Redesigning a nanobody against a Nocardioides protein

A tryptophan, the only one at the site, sat in a helix just past a loop of serine, glycine, arginine and proline. It belonged to the target, an Immunity protein 35 domain-containing protein from Nocardioides, and the binder facing it was a nanobody of 119 residues. All structures and outcomes here were predicted by computer, and no binding was measured.

Target sequence: MAIGRHEARAAAEGELDRGIRTSLRQPVSIDDGATQETADVFVFFYDTVAFLETGEVKHALAGNGPVIVDRVTGACRVAGSGRPWTEQLP

Starting nanobody: QVQLVESGGGLVQAGGSLRLSCAASGITLYDYETGWYRQAPGKERELVAGIRAFTGRAYYADSVKGRFTISRDNAKNTVYLQMNSLKPEDTAVYYCAAGVGIRDGFDYWGQGTQVTVSS

In silico complex, binder last:
Amino acid sequence: MAIGRHEARAAAEGELDRGIRTSLRQPVSIDDGATQETADVFVFFYDTVAFLETGEVKHALAGNGPVIVDRVTGACRVAGSGRPWTEQLP
Amino acid sequence: QVQLVESGGGLVQAGGSLRLSCAASGITLYDYETGWYRQAPGKERELVAGIRAFTGRAYYADSVKGRFTISRDNAKNTVYLQMNSLKPEDTAVYYCAAGVGIRDGFDYWGQGTQVTVSS
């Protein structure tokens, strides 16, 4: 009925592959320690590998809203970055 | 009606420690880029440390790396700056700030708290 975190994470990786990874020259990784779950969705945050490893602000992405994955359907979308993700749920 | 209220400033001897707090109301800090800036007399305001919205990933100015630690307590809606191994050069007014853009500036600022490090 509901998908698990591993399946949801794989869906989020696919969304990154179709989206930001097609145009960005730097590697991007899901920040697994920051992943959120609600009753309805998984929320996956991501940033450049360089930022996640070094913490240097020059490597941090701007405009990188999280990938939201529906727990029932597995549908993915990328949330907007200019407002709280909690206000962008169905 | 957004308020950021700093506390914890004061006078301390070189080598000492202080912990600054920034309590927020009117916004939920989890959703915002937040950070600490400082301004010494005659100098431009400079970034000290920041925390990314949501993930809570911290970043620091080179001059404070290894000495200062920024943290966020989402339950208390509060951001902290633990300042260790303080130097006279750290003397400044410290400001808490919050906004939605990492490099576009911050929309909300506290009134500031004075930190004075004596030799």

Numbering ran sequentially along each chain, with no antibody scheme. In the starting model, CDR1 lay against target P84 and W85, CDR2 covered a surface including F45, F51, D31 and D47, and CDR3 reached the stretch from V57 to A60. Each step altered the best design so far, called the reference, and was judged against it.

The first step combined T55I and A58D in CDR2, and predicted affinity turned out far lower. Binder T55 had rested on target A34 and F45, while A58 had only grazed G55. The variant could not be placed reliably on the target, and neither replacement could be singled out from this step alone.

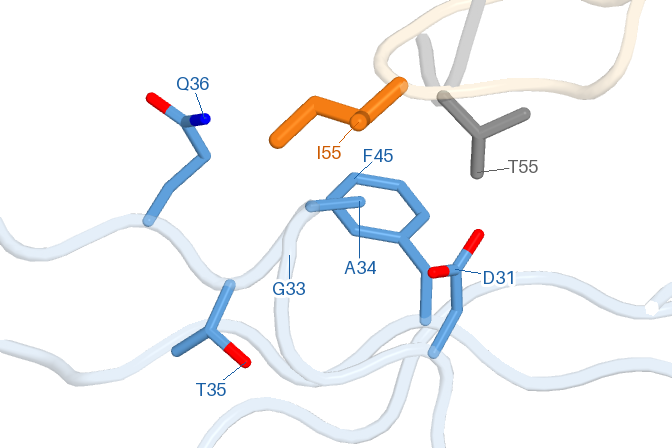
T55I laid onto the earlier pose near target A34 and F45, with the old side chain gray, the new one orange and target residues blue. Each close-up shows one of several predicted models, with close polar atoms joined by dashes; the text goes by what most predictions agree on, which may be fewer bonds.

The R103M variant, altered in CDR3, was predicted to bind about as well. The arginine had hydrogen-bonded to the backbone of target V57, K58 and A60. Methionine leaned on target A62 instead, and binder V100 settled against target G82. New packing may have offset the lost bonds, but the replacement was not kept.

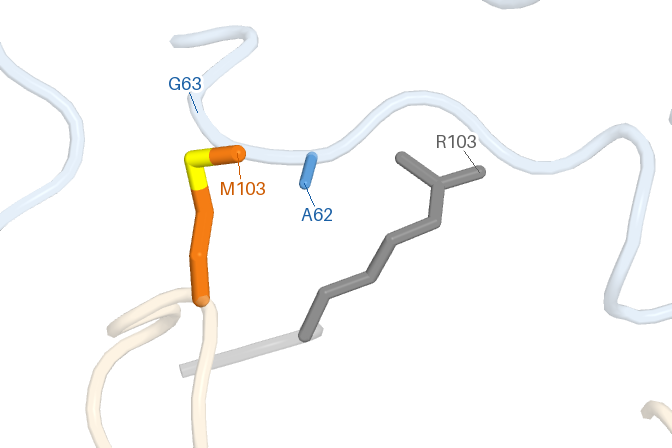
R103M near target A62 and G63, with the old binder laid onto the new pose.

F54L together with R103D was computed to strongly disfavor complex formation. No dependable arrangement of the complex emerged. The pair removed a ring that had lain against target F45, P84 and W85 and put an acid in place of a hydrogen-bond donor, and either could have done the damage.

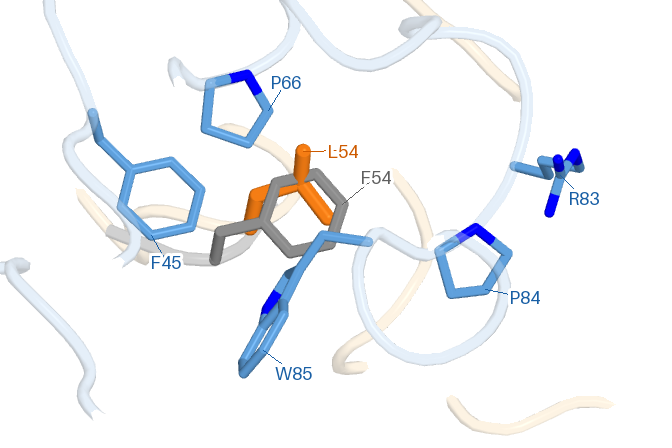
F54L near target F45, P84 and W85.

Relative to the reference, R57T made the modelled interaction much weaker. Binder R57 had formed a salt bridge with target D31, lain along F51 and L52, and hydrogen-bonded to the L52 backbone. A short, neutral threonine probably could not do those jobs, though the variant's position was too uncertain to show this.

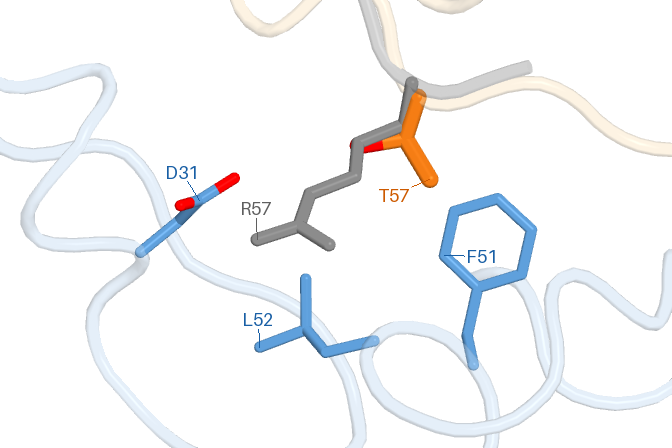
R57T near target D31, F51 and L52.

Predicted affinity following T55I alone came out far lower, again without a trustworthy pose. This replacement was therefore enough to cause a loss like that of the first step. Isoleucine is larger than threonine and lacks its hydroxyl, and either difference may have mattered beside target A34 and F45.

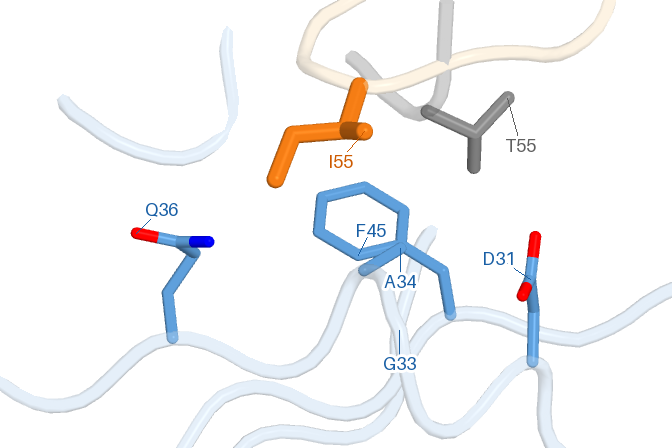
T55I near target A34, Q36 and F45.

The V100A variant was predicted to bind far better, and it became the reference. Valine had brushed target S81 and G82, whereas alanine brushed only G82, and binder R103 gained packing against target A62. A smaller side chain may have let CDR3 settle more comfortably, although the contacts changed little for so large a gain.

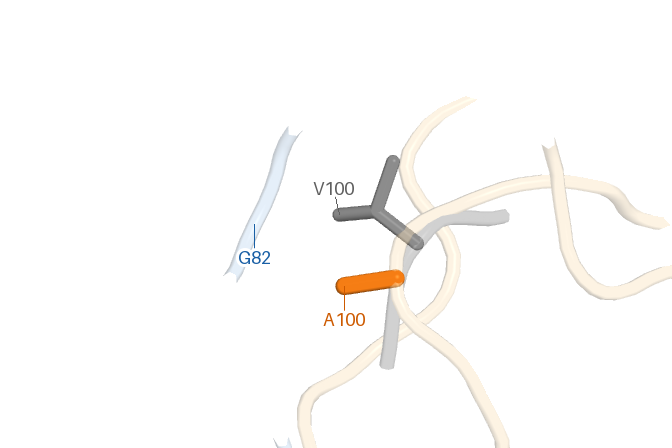
V100A beside target G82.

G105L was expected to weigh heavily against complex formation. Neither glycine nor leucine kept steady contact with the target, but binder R103 lost its packing on target A62. Glycine permits backbone shapes that other residues resist, so the harm may have come through the shape of CDR3.

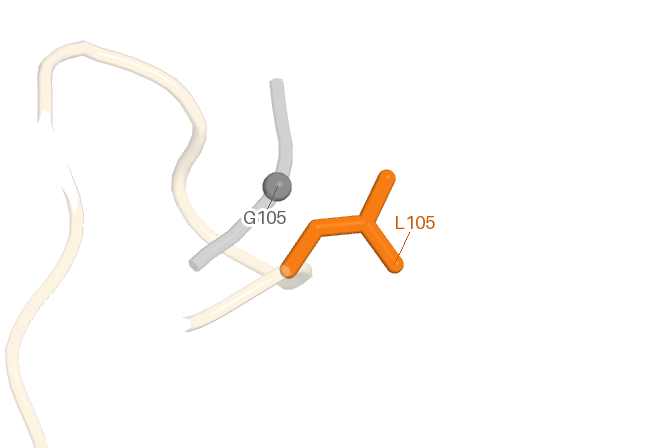
G105L, with no target residue close enough to be drawn.

Compared with the reference, L29F and F54Y made the predicted interaction stronger, and both were carried forward. Tyrosine preserved the ring's contacts with target F45 and W85 and added a hydrogen bond to the W85 backbone. Binder position 29 had no lasting target contact before or after. The new bond was an appealing explanation, but this step did not separate the replacements.

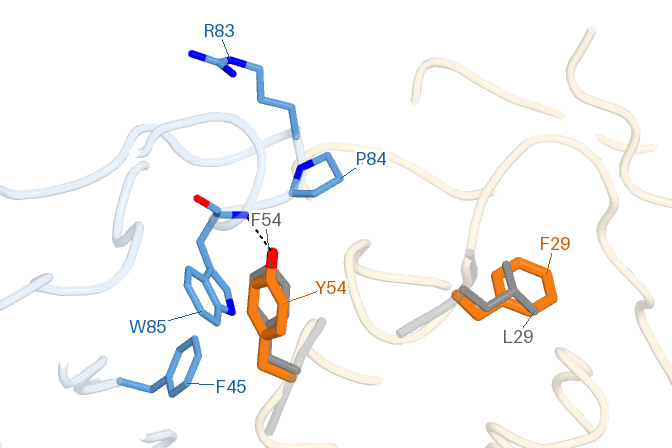
F54Y and L29F, shown with target F45, P84 and W85.

G105L was then tried on the new reference, and computed affinity again fell sharply. Leucine still found no steady partner. Binder A100 gained packing on target G82, but binder R103 and D104 came away from target A62, and D104 lost its hydrogen bond to the G63 backbone. This too suggested a disturbed loop.

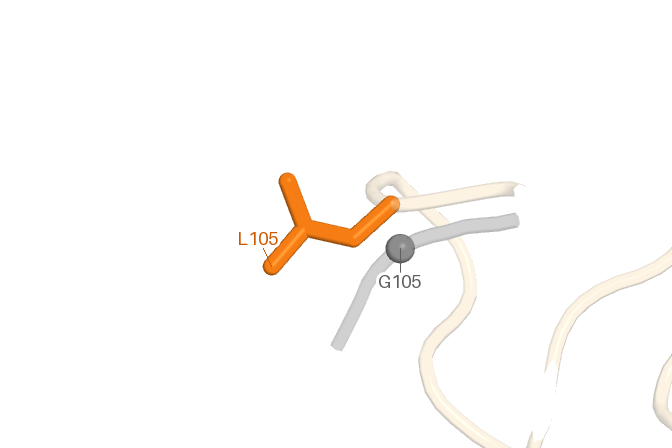
G105L, without any target residue near enough to show.

The variant carrying R52N and D104S was predicted to bind far worse, and its placement was unresolved. Binder R52 had paired with the charge of target D47, rested on F51, and hydrogen-bonded to N64 and the L61 backbone. Binder D104 had engaged target A62 and G63. Losing the arginine looked costly, but its share could not be determined.

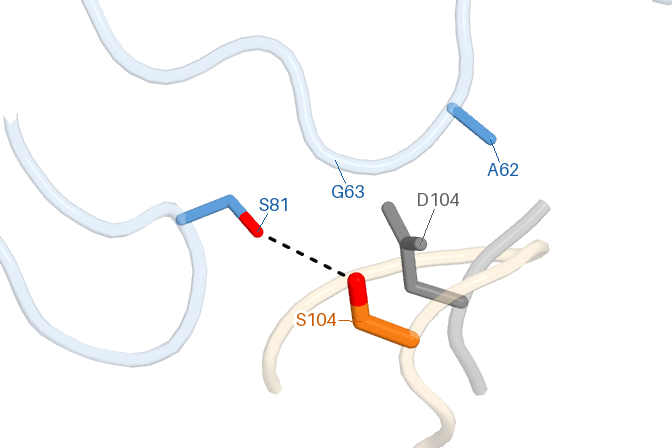
D104S near target A62, G63 and S81.

Y59I with R103F strongly disfavored complex formation in the model. Isoleucine still touched target F51 and V57, as tyrosine had. Phenylalanine lay against target V57, A60 and A62 but could not supply arginine's hydrogen bonds to the K58 and A60 backbone. Binder I102 also left target V57, and binder D104 lost its packing on A62.

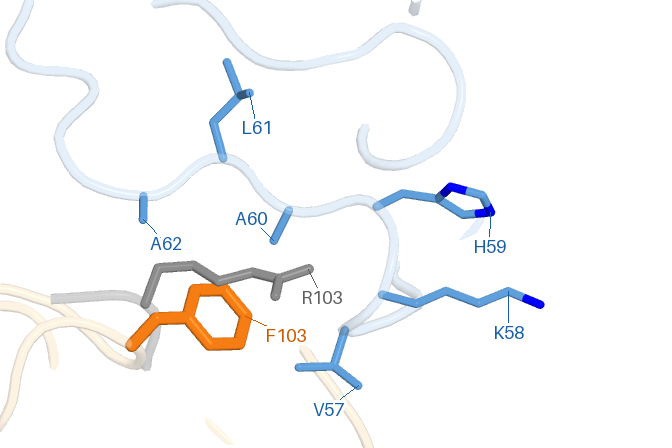
R103F near target V57, K58, A60 and A62.

Against the reference, D31R and I102L in the binder made the predicted interaction far weaker. The two positions kept their target partners, P84 and V57 respectively. Elsewhere, binder R103 lost its bond to target A60 and D104 its packing on A62, yet other contacts formed and binder D62 moved away from the like charge of target E56. These mixed changes did not explain the large drop.

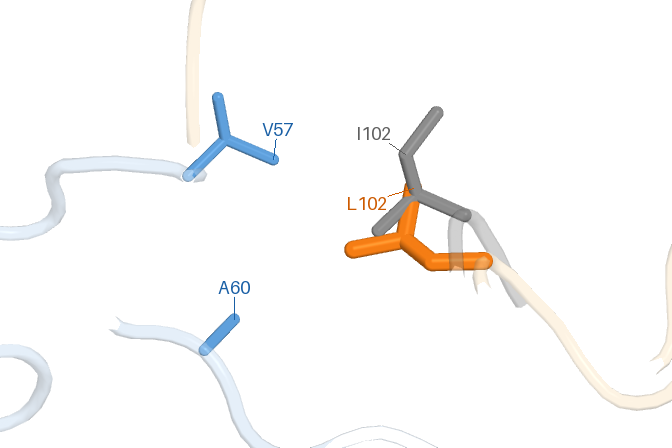
I102L near target V57 and A60.

Predicted affinity after R57Y turned out lower. Tyrosine lay against target D31, F51 and L52, but the salt bridge and backbone hydrogen bond were gone, and binder T55 slipped off target A34. The loss was milder than threonine's on an earlier reference, perhaps because the ring preserved the packing part of arginine's role.

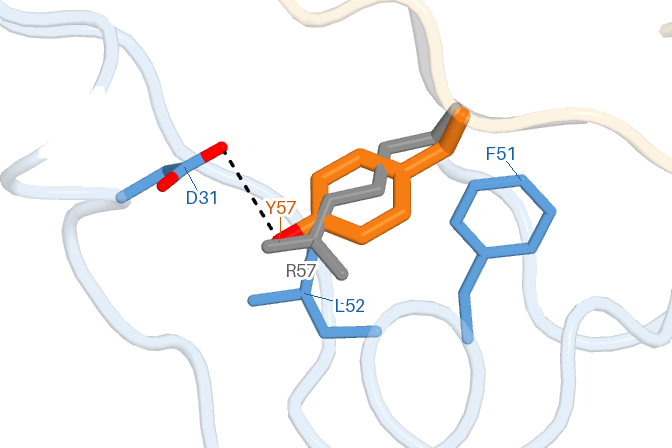
R57Y near target D31, F51 and L52.

The variant with A58I and D104T was predicted to bind better and became the reference. Isoleucine, like alanine, only skimmed target G55. Threonine kept the hydrogen bond to the target G63 backbone, though both it and binder R103 were now off A62. Meanwhile binder Y30 gained a hydrogen bond to target Q36, and framework residue L47 met target V57. The binder may have shifted subtly, with neither replacement clearly responsible.

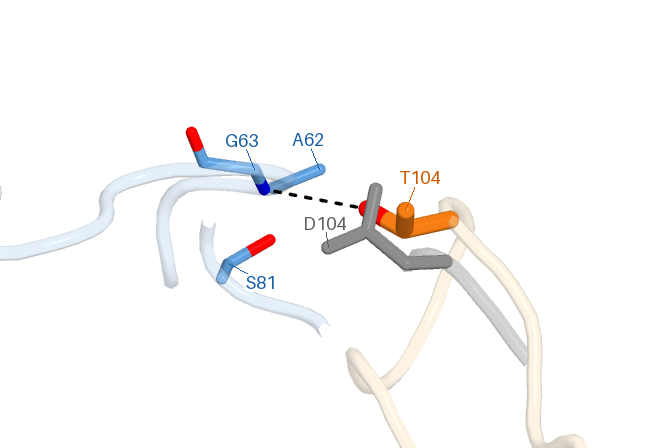
D104T near target A62, G63 and S81.

The reversal Y54F was computed to strongly disfavor complex formation. Phenylalanine sat against target F45, P84 and W85 but lacked the bond to the W85 backbone. Binder Y30 also lost target Q36, and binder Y32 lost R83. Because only a hydroxyl had been removed, this step isolated its value in this reference.

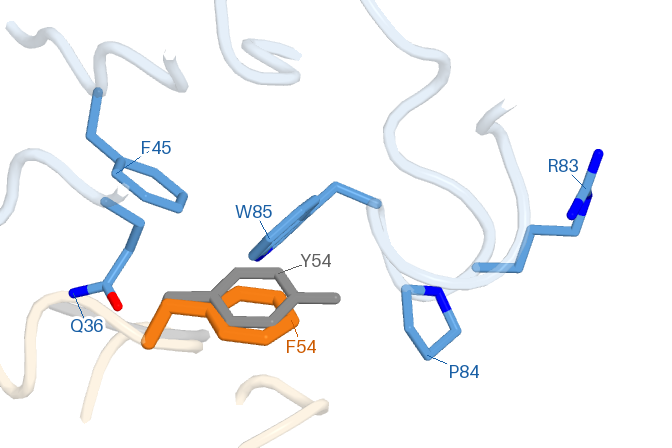
Y54F near target F45, P84 and W85.

Relative to the reference, binder replacements D31V and A100N made the modelled interaction much weaker. Valine stayed on target P84. Asparagine pressed against target S81 and G82 and hydrogen-bonded to the G82 backbone, and binder R103 regained A62. However, binder Y30, Y32 and T104 lost their respective links to target Q36, R83 and G63. Crowding at position 100 would fit the earlier gain from alanine, but D31V could also have contributed.

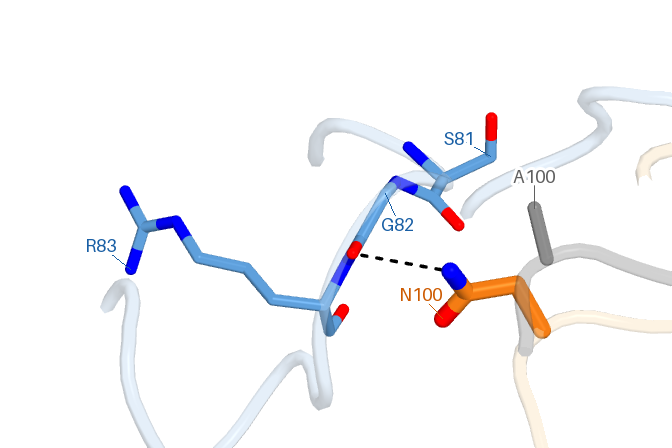
A100N near target S81, G82 and R83.

Following Y32W and I58D, predicted affinity was lower. Tryptophan added target G82 to tyrosine's contacts with R83 and P84, while aspartate lightly touched F51 and G55. Binder R103 gained contacts, but L47 left target V57 and T104 lost its bond to G63. Either replacement could have been the cause.

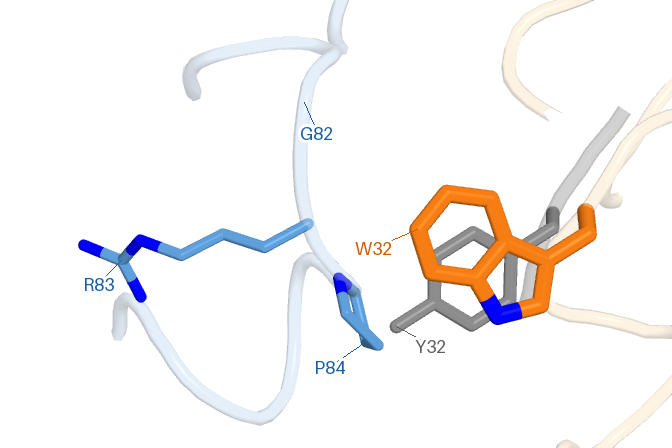
Y32W near target G82, R83 and P84.

The Y59I variant, now without a second replacement, was predicted to bind far worse. Isoleucine still reached target F51 and V57, and binder R103 gained contacts, but binder Y32 lost target R83 and L47 lost V57. Tyrosine's broad ring may have supported the binder in a way that a branched side chain could not, even with the same partners.

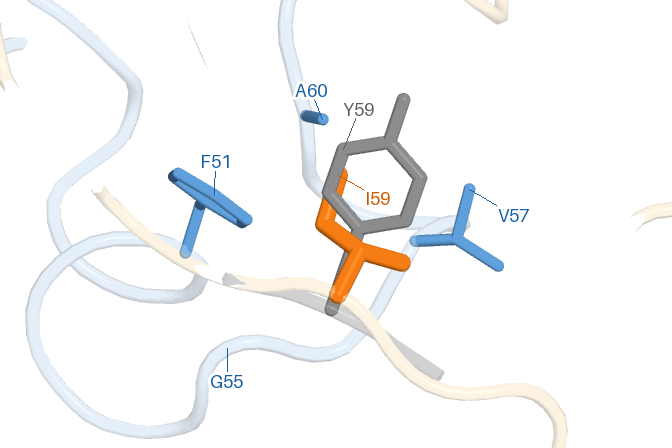
Y59I near target F51 and V57.

Y32T was expected to make complex formation far less favorable. Tyrosine had lain against target R83 and P84, whereas threonine, probably too short, made no lasting contact. Binder R103 gained contacts with target K58 and A60, but binder Y30, L47 and T104 lost theirs with Q36, V57 and G63.

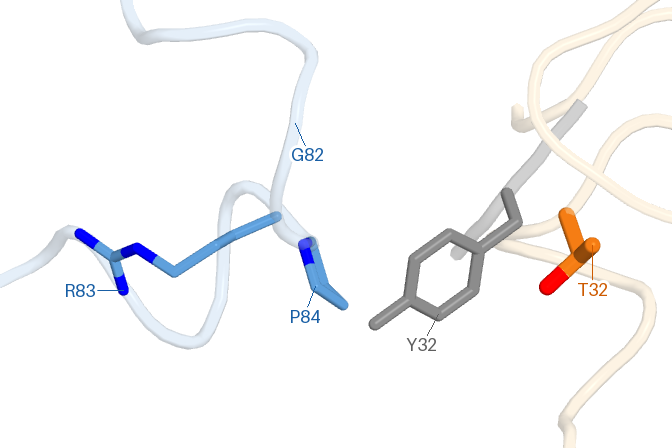
Y32T near target G82, R83 and P84.

The best design overall carried L29F, F54Y, A58I, V100A and D104T. It was predicted to bind far better than the starting nanobody, with a confidently modelled interface.

Final nanobody: QVQLVESGGGLVQAGGSLRLSCAASGITFYDYETGWYRQAPGKERELVAGIRAYTGRIYYADSVKGRFTISRDNAKNTVYLQMNSLKPEDTAVYYCAAGAGIRTGFDYWGQGTQVTVSS

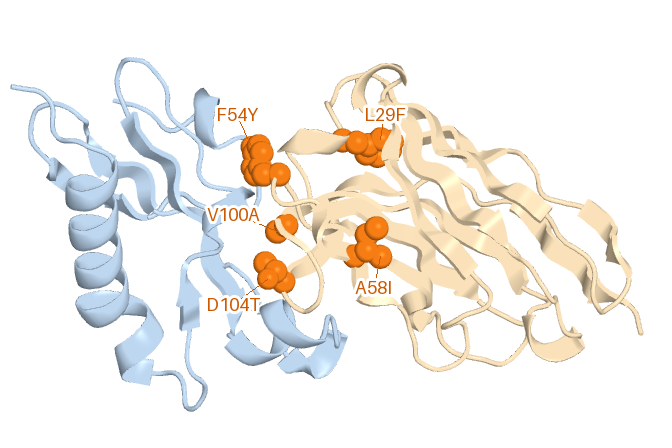
The whole final complex, with the target pale blue, the binder pale orange and the side chains that differ from the start as orange spheres.

Taken together, the predictions favored an interface carried by CDR2. They preferred tyrosine at binder position 54, with its ring on target F45 and W85 and its hydroxyl available to the backbone, threonine at 55, and tyrosine at 59 over target F51 and V57. At 57 they preferred arginine, which combined packing with a salt bridge to target D31. Binder R52 played a similar part at target D47, though it was never replaced alone. In CDR1, they favored keeping tyrosine at 32 against target R83 and P84.

In CDR3, the predictions favored a small alanine at 100 and glycine at 105, and they tolerated methionine at 103 in the starting design. Binder I58 and T104 were supported only as a pair, and F29 was never tested alone. The changes to avoid were removing the CDR2 arginines, trading the interface tyrosines for smaller side chains, and adding hydrophobic bulk at 55 or 105.